# Tuning a minibinder against a cyanobacterial nucleotidyltransferase

The target is a nucleotidyltransferase from Cyanobacteriota.

Target sequence: MTQRELSEFLNDILKALGAIERLSAGLSLAEFAEAEDEQLLILKNIEIIGEAVKSIPQEVRERYAQIPWKQIVGMRDRLVHQYWNVDVELVWDTMQTDLPLLKAVITQIREDYGT

Starting minibinder: SKKEEAIKALNEFVDKVFSSENPSGWAKLLKSVLKKDFEYAVEEGEGKIELDEIIDFLDYNFGDEDDPEIDLSADELKELLKESKEKIEKIINQ

Predicted structure:
Amino acid sequence: MTQRELSEFLNDILKALGAIERLSAGLSLAEFAEAEDEQLLILKNIEIIGEAVKSIPQEVRERYAQIPWKQIVGMRDRLVHQYWNVDVELVWDTMQTDLPLLKAVITQIREDYGT
Amino acid sequence: SKKEEAIKALNEFVDKVFSSENPSGWAKLLKSVLKKDFEYAVEEGEGKIELDEIIDFLDYNFGDEDDPEIDLSADELKELLKESKEKIEKIINQ
Repeated sequence: MTQRELSEFLNDILKALGAIERLSAGLSLAEFAEAEDEQLLILKNIEIIGEAVKSIPQEVRERYAQIPWKQIVGMRDRLVHQYWNVDVELVWDTMQTDLPLLKAVITQIREDYGT
Repeated sequence: SKKEEAIKALNEFVDKVFSSENPSGWAKLLKSVLKKDFEYAVEEGEGKIELDEIIDFLDYNFGDEDDPEIDLSADELKELLKESKEKIEKIINQ
């Protein structure tokens, strides 16, 4: 994997995280639970994140073990097979706590690898 | 019923795999989705093929090395996958 290829995957993740932030901006949980279009677009971006994470080298993932990389990849694989009937409250909780952590770590990886 | 018994066994299996005391939101979400996928496979799906796909997913995604959010070694997970598949197949084929 070249540094350029790694940079492209890291940027894909950051772009998808930015899309999720914009789609959820200003919503409460109650509003999000009724926002079916936003839910679907957010789930699509979670799928995109998982696809890009699959291309991050194992060596890099091991250095940043605070991120549950396999669960993120696993969510992509499940969403491709079945995209409906996801627990909206759990998606919301992930967006509030886990996505900001992922954003911070991806940003740090990009800095550490000179991308 | 056989379906209820199978779903109970699958839920117990998922609970064993995702038994971390302080799971990430990612792990909670994946656990929830897997339980719903298993329920769908038993109730509405084409049965064994959909169950095999979910089992193969767990083996492929988690079976090659230990994971901090799974309180089983990779070897223990593979054994649990085998045992759970056999148990479910017996229930369905009664």

Every structure and every change in binding described here is a computed prediction, not a measurement.

## The binder's loop and the helices facing target R78

Q: How does the D64Y/E69K variant stack up against the starting design?

A: Far behind it in predicted binding. Binder loop position 64 has no steady target contact as either residue. Nearby, E69 rests against target Q71, whereas K69 lies against target Q66 and P68 and hydrogen-bonds to Q71 through its backbone. Binder E53 also loses its links to target R78 and H81, which may outweigh the new contacts.

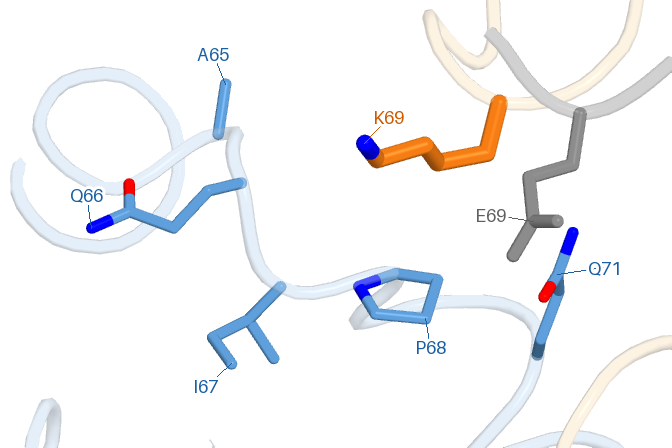
E69K beside target A65, Q66, I67, P68 and Q71, with the old side chain in gray, the new one in orange and target residues in blue. Each close-up shows one of several predicted models, with close polar atoms joined by dashes; the text follows the consensus of the predictions, so the two can differ.

Q: Is Y40F/F57V a stronger binder than the starting design?

A: No, it is predicted to be much weaker. In binder helix 3, F57 spans target G74, D77 and R78, but the smaller valine reaches only D77. F40, in helix 2, picks up target Q82, while binder E53 loses its salt bridge to R78. A looser hold on that arginine is a plausible cause.

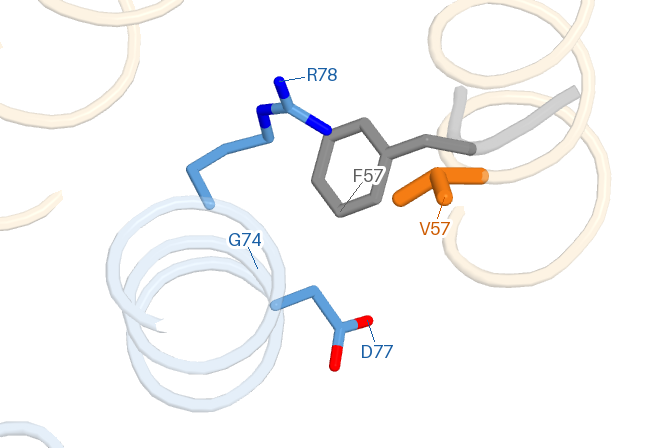
F57V with target G74, D77 and R78.

Q: With V33T, does the binder become less sticky toward the target?

A: No, it is modelled as about equally sticky. V33, in binder helix 2, touches target M75 and R78. Threonine, similar in size but more polar, keeps only R78, at little apparent cost. The starting design stays.

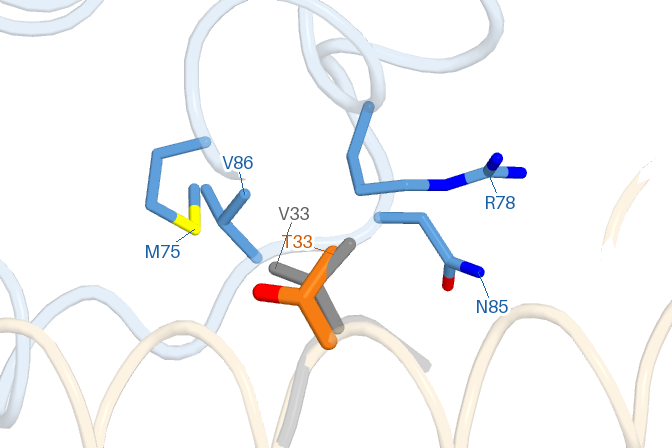
V33T with target M75, R78, N85 and V86.

Q: True or false: L30P/F57Y would boost the binder's affinity.

A: False; predicted affinity falls sharply. Binder L30 normally sits against target Q71 and M75, and F57 against target G74, D77 and R78. The variant cannot be placed reliably, so its contacts are unknown. Proline may disrupt helix 2, though its effect cannot be separated from the tyrosine's.

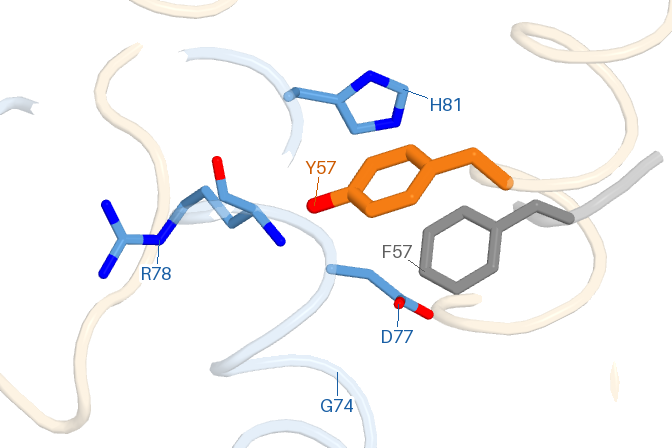
F57Y with target G74, D77, R78 and H81.

Q: Is this binder improved by K36L/D67E?

A: It appears not; computed binding is much worse. In binder helix 2, L36 touches target Q82 and N85 but lacks lysine's hydrogen bond to the N85 backbone. In the loop, position 67 trades a hydrogen bond with target Q71 for contact with K70. These lost polar links, along with the salt bridge from binder E53 to target R78, may account for the drop.

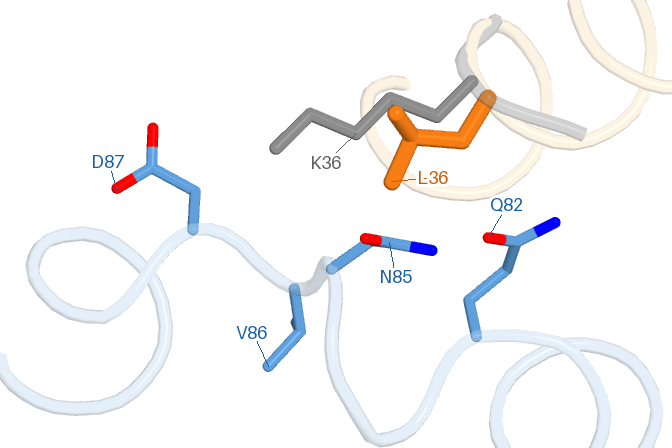
K36L with target Q82, N85, V86 and D87.

Q: How does G47A/F57E compare with the starting design?

A: It comes out ahead in predicted binding. Both mutations lie in binder helix 3, where position 47 makes no steady target contact before or after. E57 gives up the ring's contact with target G74 and forms a salt bridge with R78, despite lying against the like-charged D77. Binder E50 also pairs with R78 as E53 lets go, and binder N61 hydrogen-bonds to D77.

Charge pairing may suit this patch, and alanine may steady the helix, but neither mutation is tested alone. Both are carried forward in the best design so far.

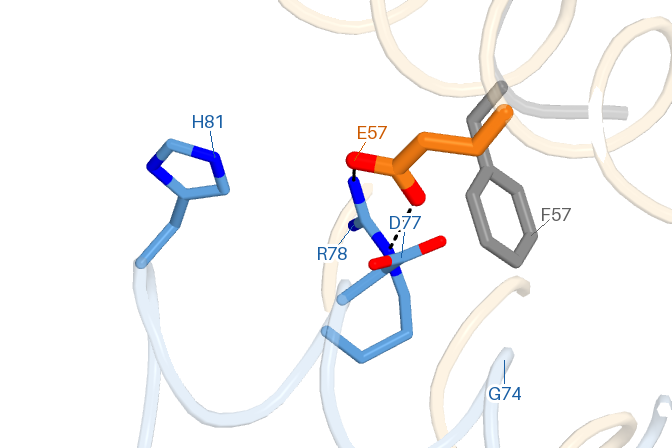
F57E with target G74, D77, R78 and H81.

## The flanks, near target L90 and K70

Q: Is the K28E variant a stronger binder than the best design so far?

A: No, it is predicted to be far weaker. K28, in binder helix 2, leans on target L90, which glutamate hardly reaches. Reversing the charge may also bring repulsion from the nearby target D93.

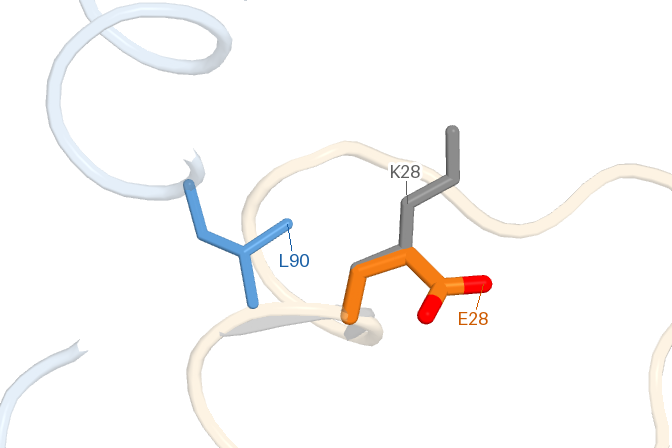
K28E with target L90.

Q: Does F62V/E65Q make the binder less sticky?

A: Yes, less sticky in the prediction. F62, in binder helix 3, covers target K70 and Q71, while valine makes no lasting contact. In the loop, Q65 touches target E62 without the former charge conflict, but loses hydrogen bonds to target Q58 and K70. The relief seems too small to repay the losses.

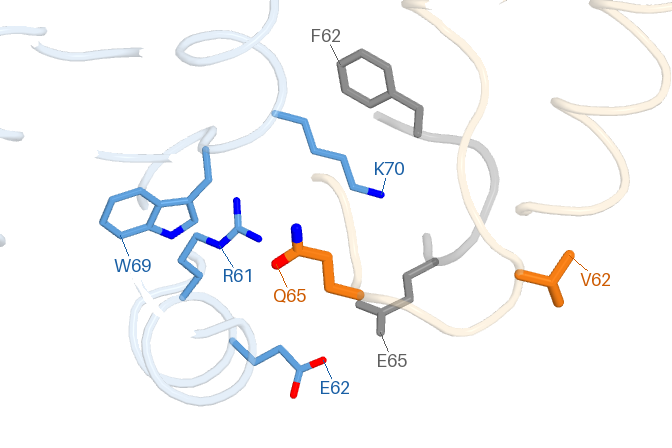
F62V/E65Q with target R61, E62, W69 and K70, the old binder laid onto the new pose.

Q: True or false: G25K/L29Y would raise affinity for the target.

A: False; expected affinity drops steeply. In binder helix 2, the G25 backbone hydrogen-bonds to target T94 and D98, and L29 nestles among target M75, L90 and V91. No dependable bound arrangement emerges for the variant. Either larger side chain could be crowding this close fit.

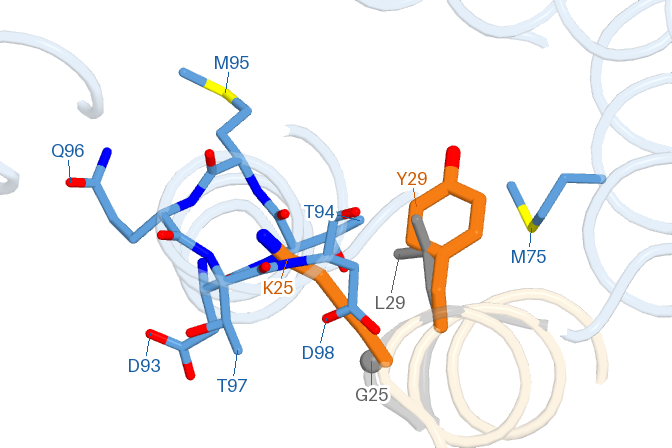
G25K/L29Y laid onto the earlier design's pose, with target M75, D93, T94, M95, Q96, T97 and D98.

## Along binder helix 2 and its neighbors

Q: Does V33I/E57S improve the binder?

A: It appears not; modelled binding worsens greatly. Binder I33 keeps target M75 and R78 and swaps V86 for N85. The short, neutral S57 loses both the contact with target D77 and the salt bridge to R78. That fits a useful role for glutamate here, although isoleucine may share the blame.

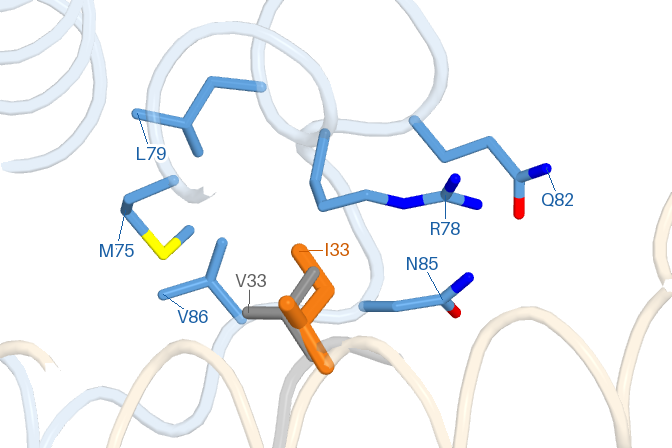
V33I with target M75, R78, L79, Q82, N85 and V86.

Q: How does G25R stack up against the best design so far?

A: Far behind it in computed binding. The arginine reaches target D93, T97 and D98, even forming a salt bridge with D98, but glycine's backbone hydrogen bonds to T94 and D98 disappear. Having no side chain probably lets this part of helix 2 approach closely, an advantage the new charge pair does not replace.

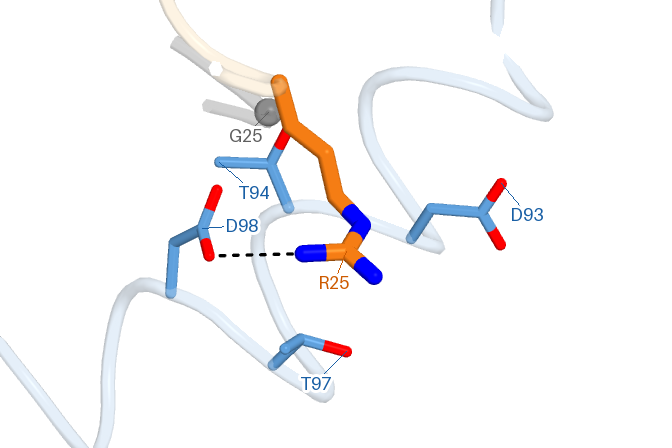
G25R with target D93, T94, T97 and D98.

Q: Does K36Q/I54D make a stronger binder?

A: No, a much weaker one by prediction. Binder K36 currently lies along target N85, V86 and D87, and glutamine retains only N85. In helix 3, I54 merely grazes target R78, whereas D54 forms a salt bridge with it, but binder E50 loses its own. Replacing a hydrophobic isoleucine with a charge might also unsettle the binder's fold.

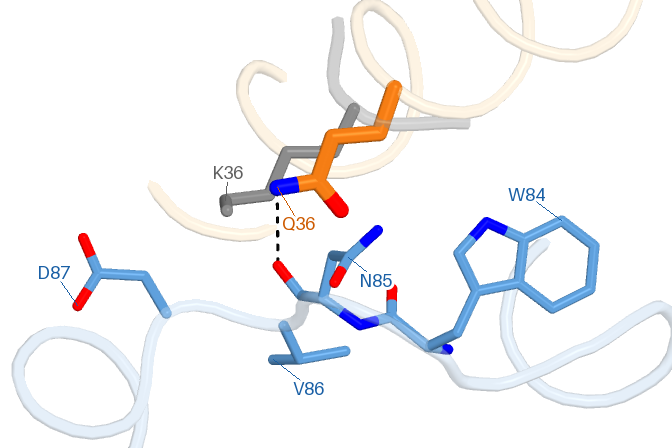
K36Q with target W84, N85, V86 and D87.

Q: With A27L, does the binder become less sticky?

A: Yes, it is predicted to be far less sticky. Either residue at this helix 2 position only brushes target Q71. However, binder G25 loses its hydrogen bond to target T94, and binder L30 comes away from target Q71 and G74. The extra bulk may shift how the helix sits.

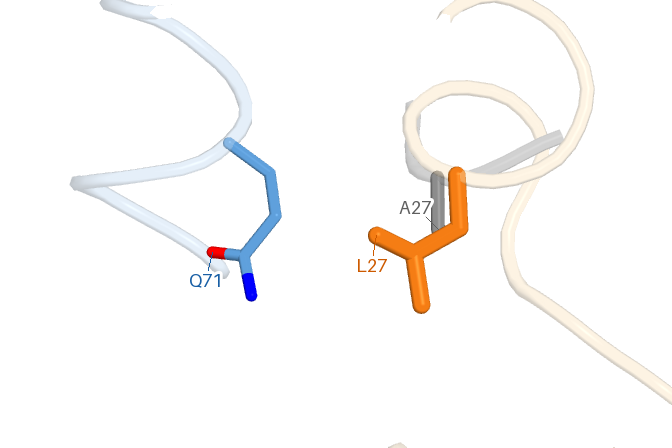
A27L with target Q71.

Q: True or false: N11D/D37E would boost affinity.

A: False; computed affinity goes down a long way. Position 11, in binder helix 1, has no steady target contact either way. In helix 2, E37 keeps aspartate's salt bridge to target R78 and its contact with Q82, and adds packing against R78. The contacts do not explain the loss.

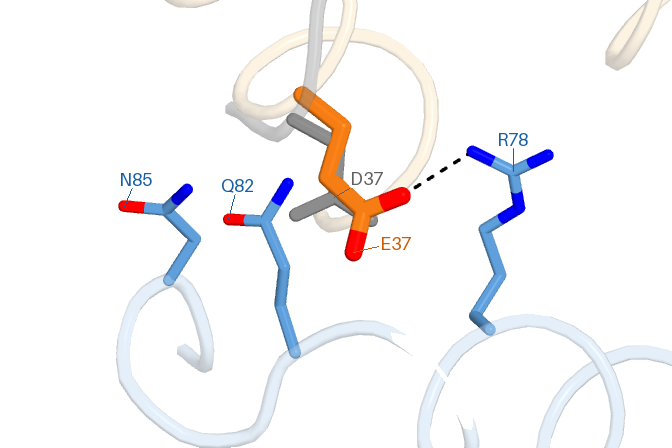
D37E with target R78, Q82 and N85.

Q: Is this binder improved by A27S?

A: It appears so; predicted binding is better. Serine, like alanine, only skims target Q71, and no contact changes to explain the gain. Given the leucine result, a small, polar side chain may suit this spot. A27S is carried forward into the best design so far.

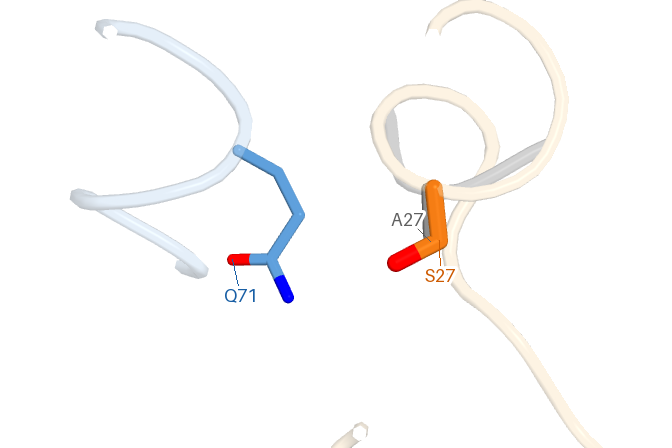
A27S with target Q71.

## Binder helix 1 and the loop near target K70

Q: Where does L10F/D66P stand against the best design so far?

A: Behind it in modelled binding. Binder position 10, in helix 1, makes no steady target contact, and loop position 66 scarcely meets target K70, before or after. With the contacts offering no explanation, altered internal packing or a stiffer loop are only guesses.

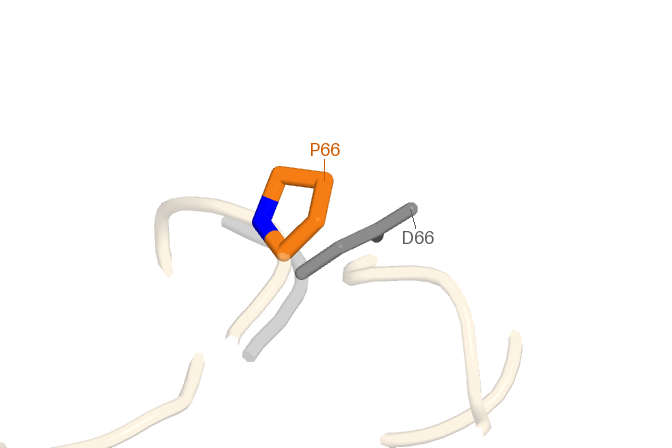
D66P, with no target residue close enough to be drawn.

## Helix 2 over target M75 and L90

Q: Is V33T, made on the best design so far, a stronger binder?

A: No, it is predicted to be about equivalent. This time threonine holds both target M75 and R78 but loses V86, which binder K36 picks up. Similar results in two backgrounds suggest that a side chain of valine's shape is enough here. V33 stays.

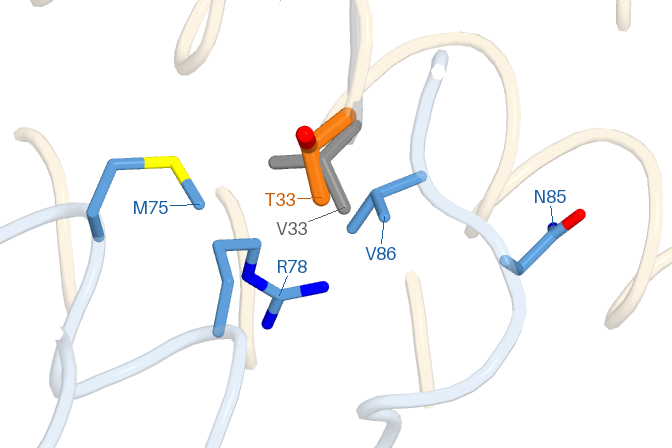
V33T with target M75, R78, N85 and V86.

Q: Does K28R leave the binder less sticky?

A: No, it is expected to be about as sticky. Arginine preserves lysine's contact with target L90 and adds a salt bridge to D93, without a clear benefit. Alongside K28E, this suggests that either long, positive side chain will serve. K28 is retained.

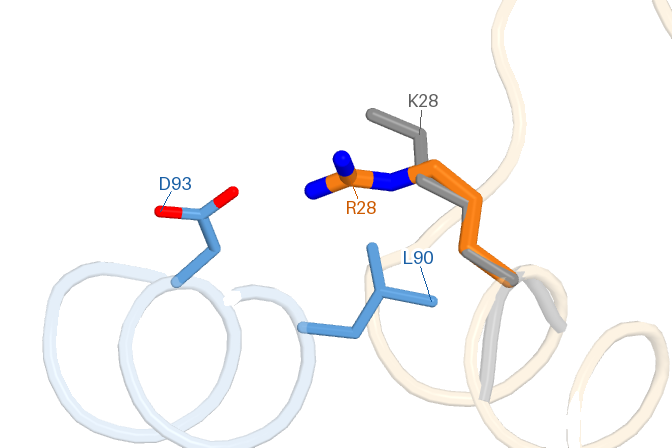
K28R with target L90 and D93.

## What this target wants from a binder

The best design overall carries A27S/G47A/F57E and is predicted to bind far better than the start, with a confidently modelled interface.

Final sequence: SKKEEAIKALNEFVDKVFSSENPSGWSKLLKSVLKKDFEYAVEEGEAKIELDEIIDELDYNFGDEDDPEIDLSADELKELLKESKEKIEKIINQ

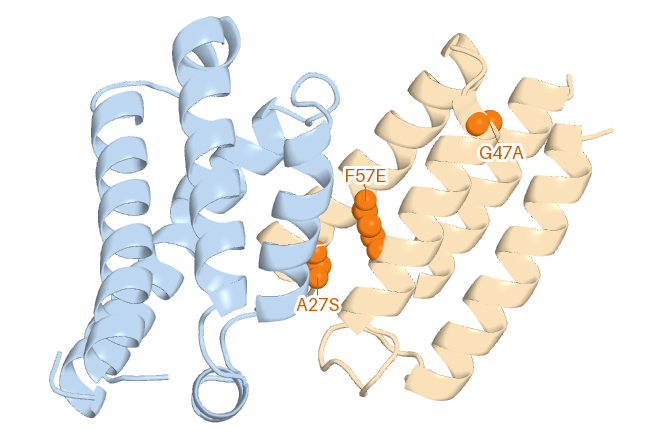
The whole final complex, with the target in pale blue, the binder in pale orange and the side chains changed by A27S/G47A/F57E as orange spheres.

The predictions favor a closely seated helix 2 with a hydrophobic face. Binder W26, never mutated here, lies among target I46, P68, I72, M75, T94, D98 and L99, while binder L29, L30 and V33 surround target M75. Along this helix, the preferred choices are glycine at 25 for its backbone hydrogen bonds, a small serine at 27, lysine or arginine at 28, and valine or threonine at 33.

Around target R78, the predictions favor acidic partners, supplied by binder D37, E50 and E57, with alanine at 47 alongside. They also favor keeping binder K36 against target N85, the F62 ring over target K70 and Q71, and the hydrogen bonds from binder E65 and D67. Wherever these positions were changed, the mutations came in pairs, so their individual worth is less certain.

The clearest things to avoid, according to the predictions, are bulky residues at binder positions 25 and 27 and a negative charge at 28. Paired mutations also warn against proline within helix 2 and valine or serine at 57. A new salt bridge is not enough to raise predicted affinity, especially when it displaces contacts the binder already has.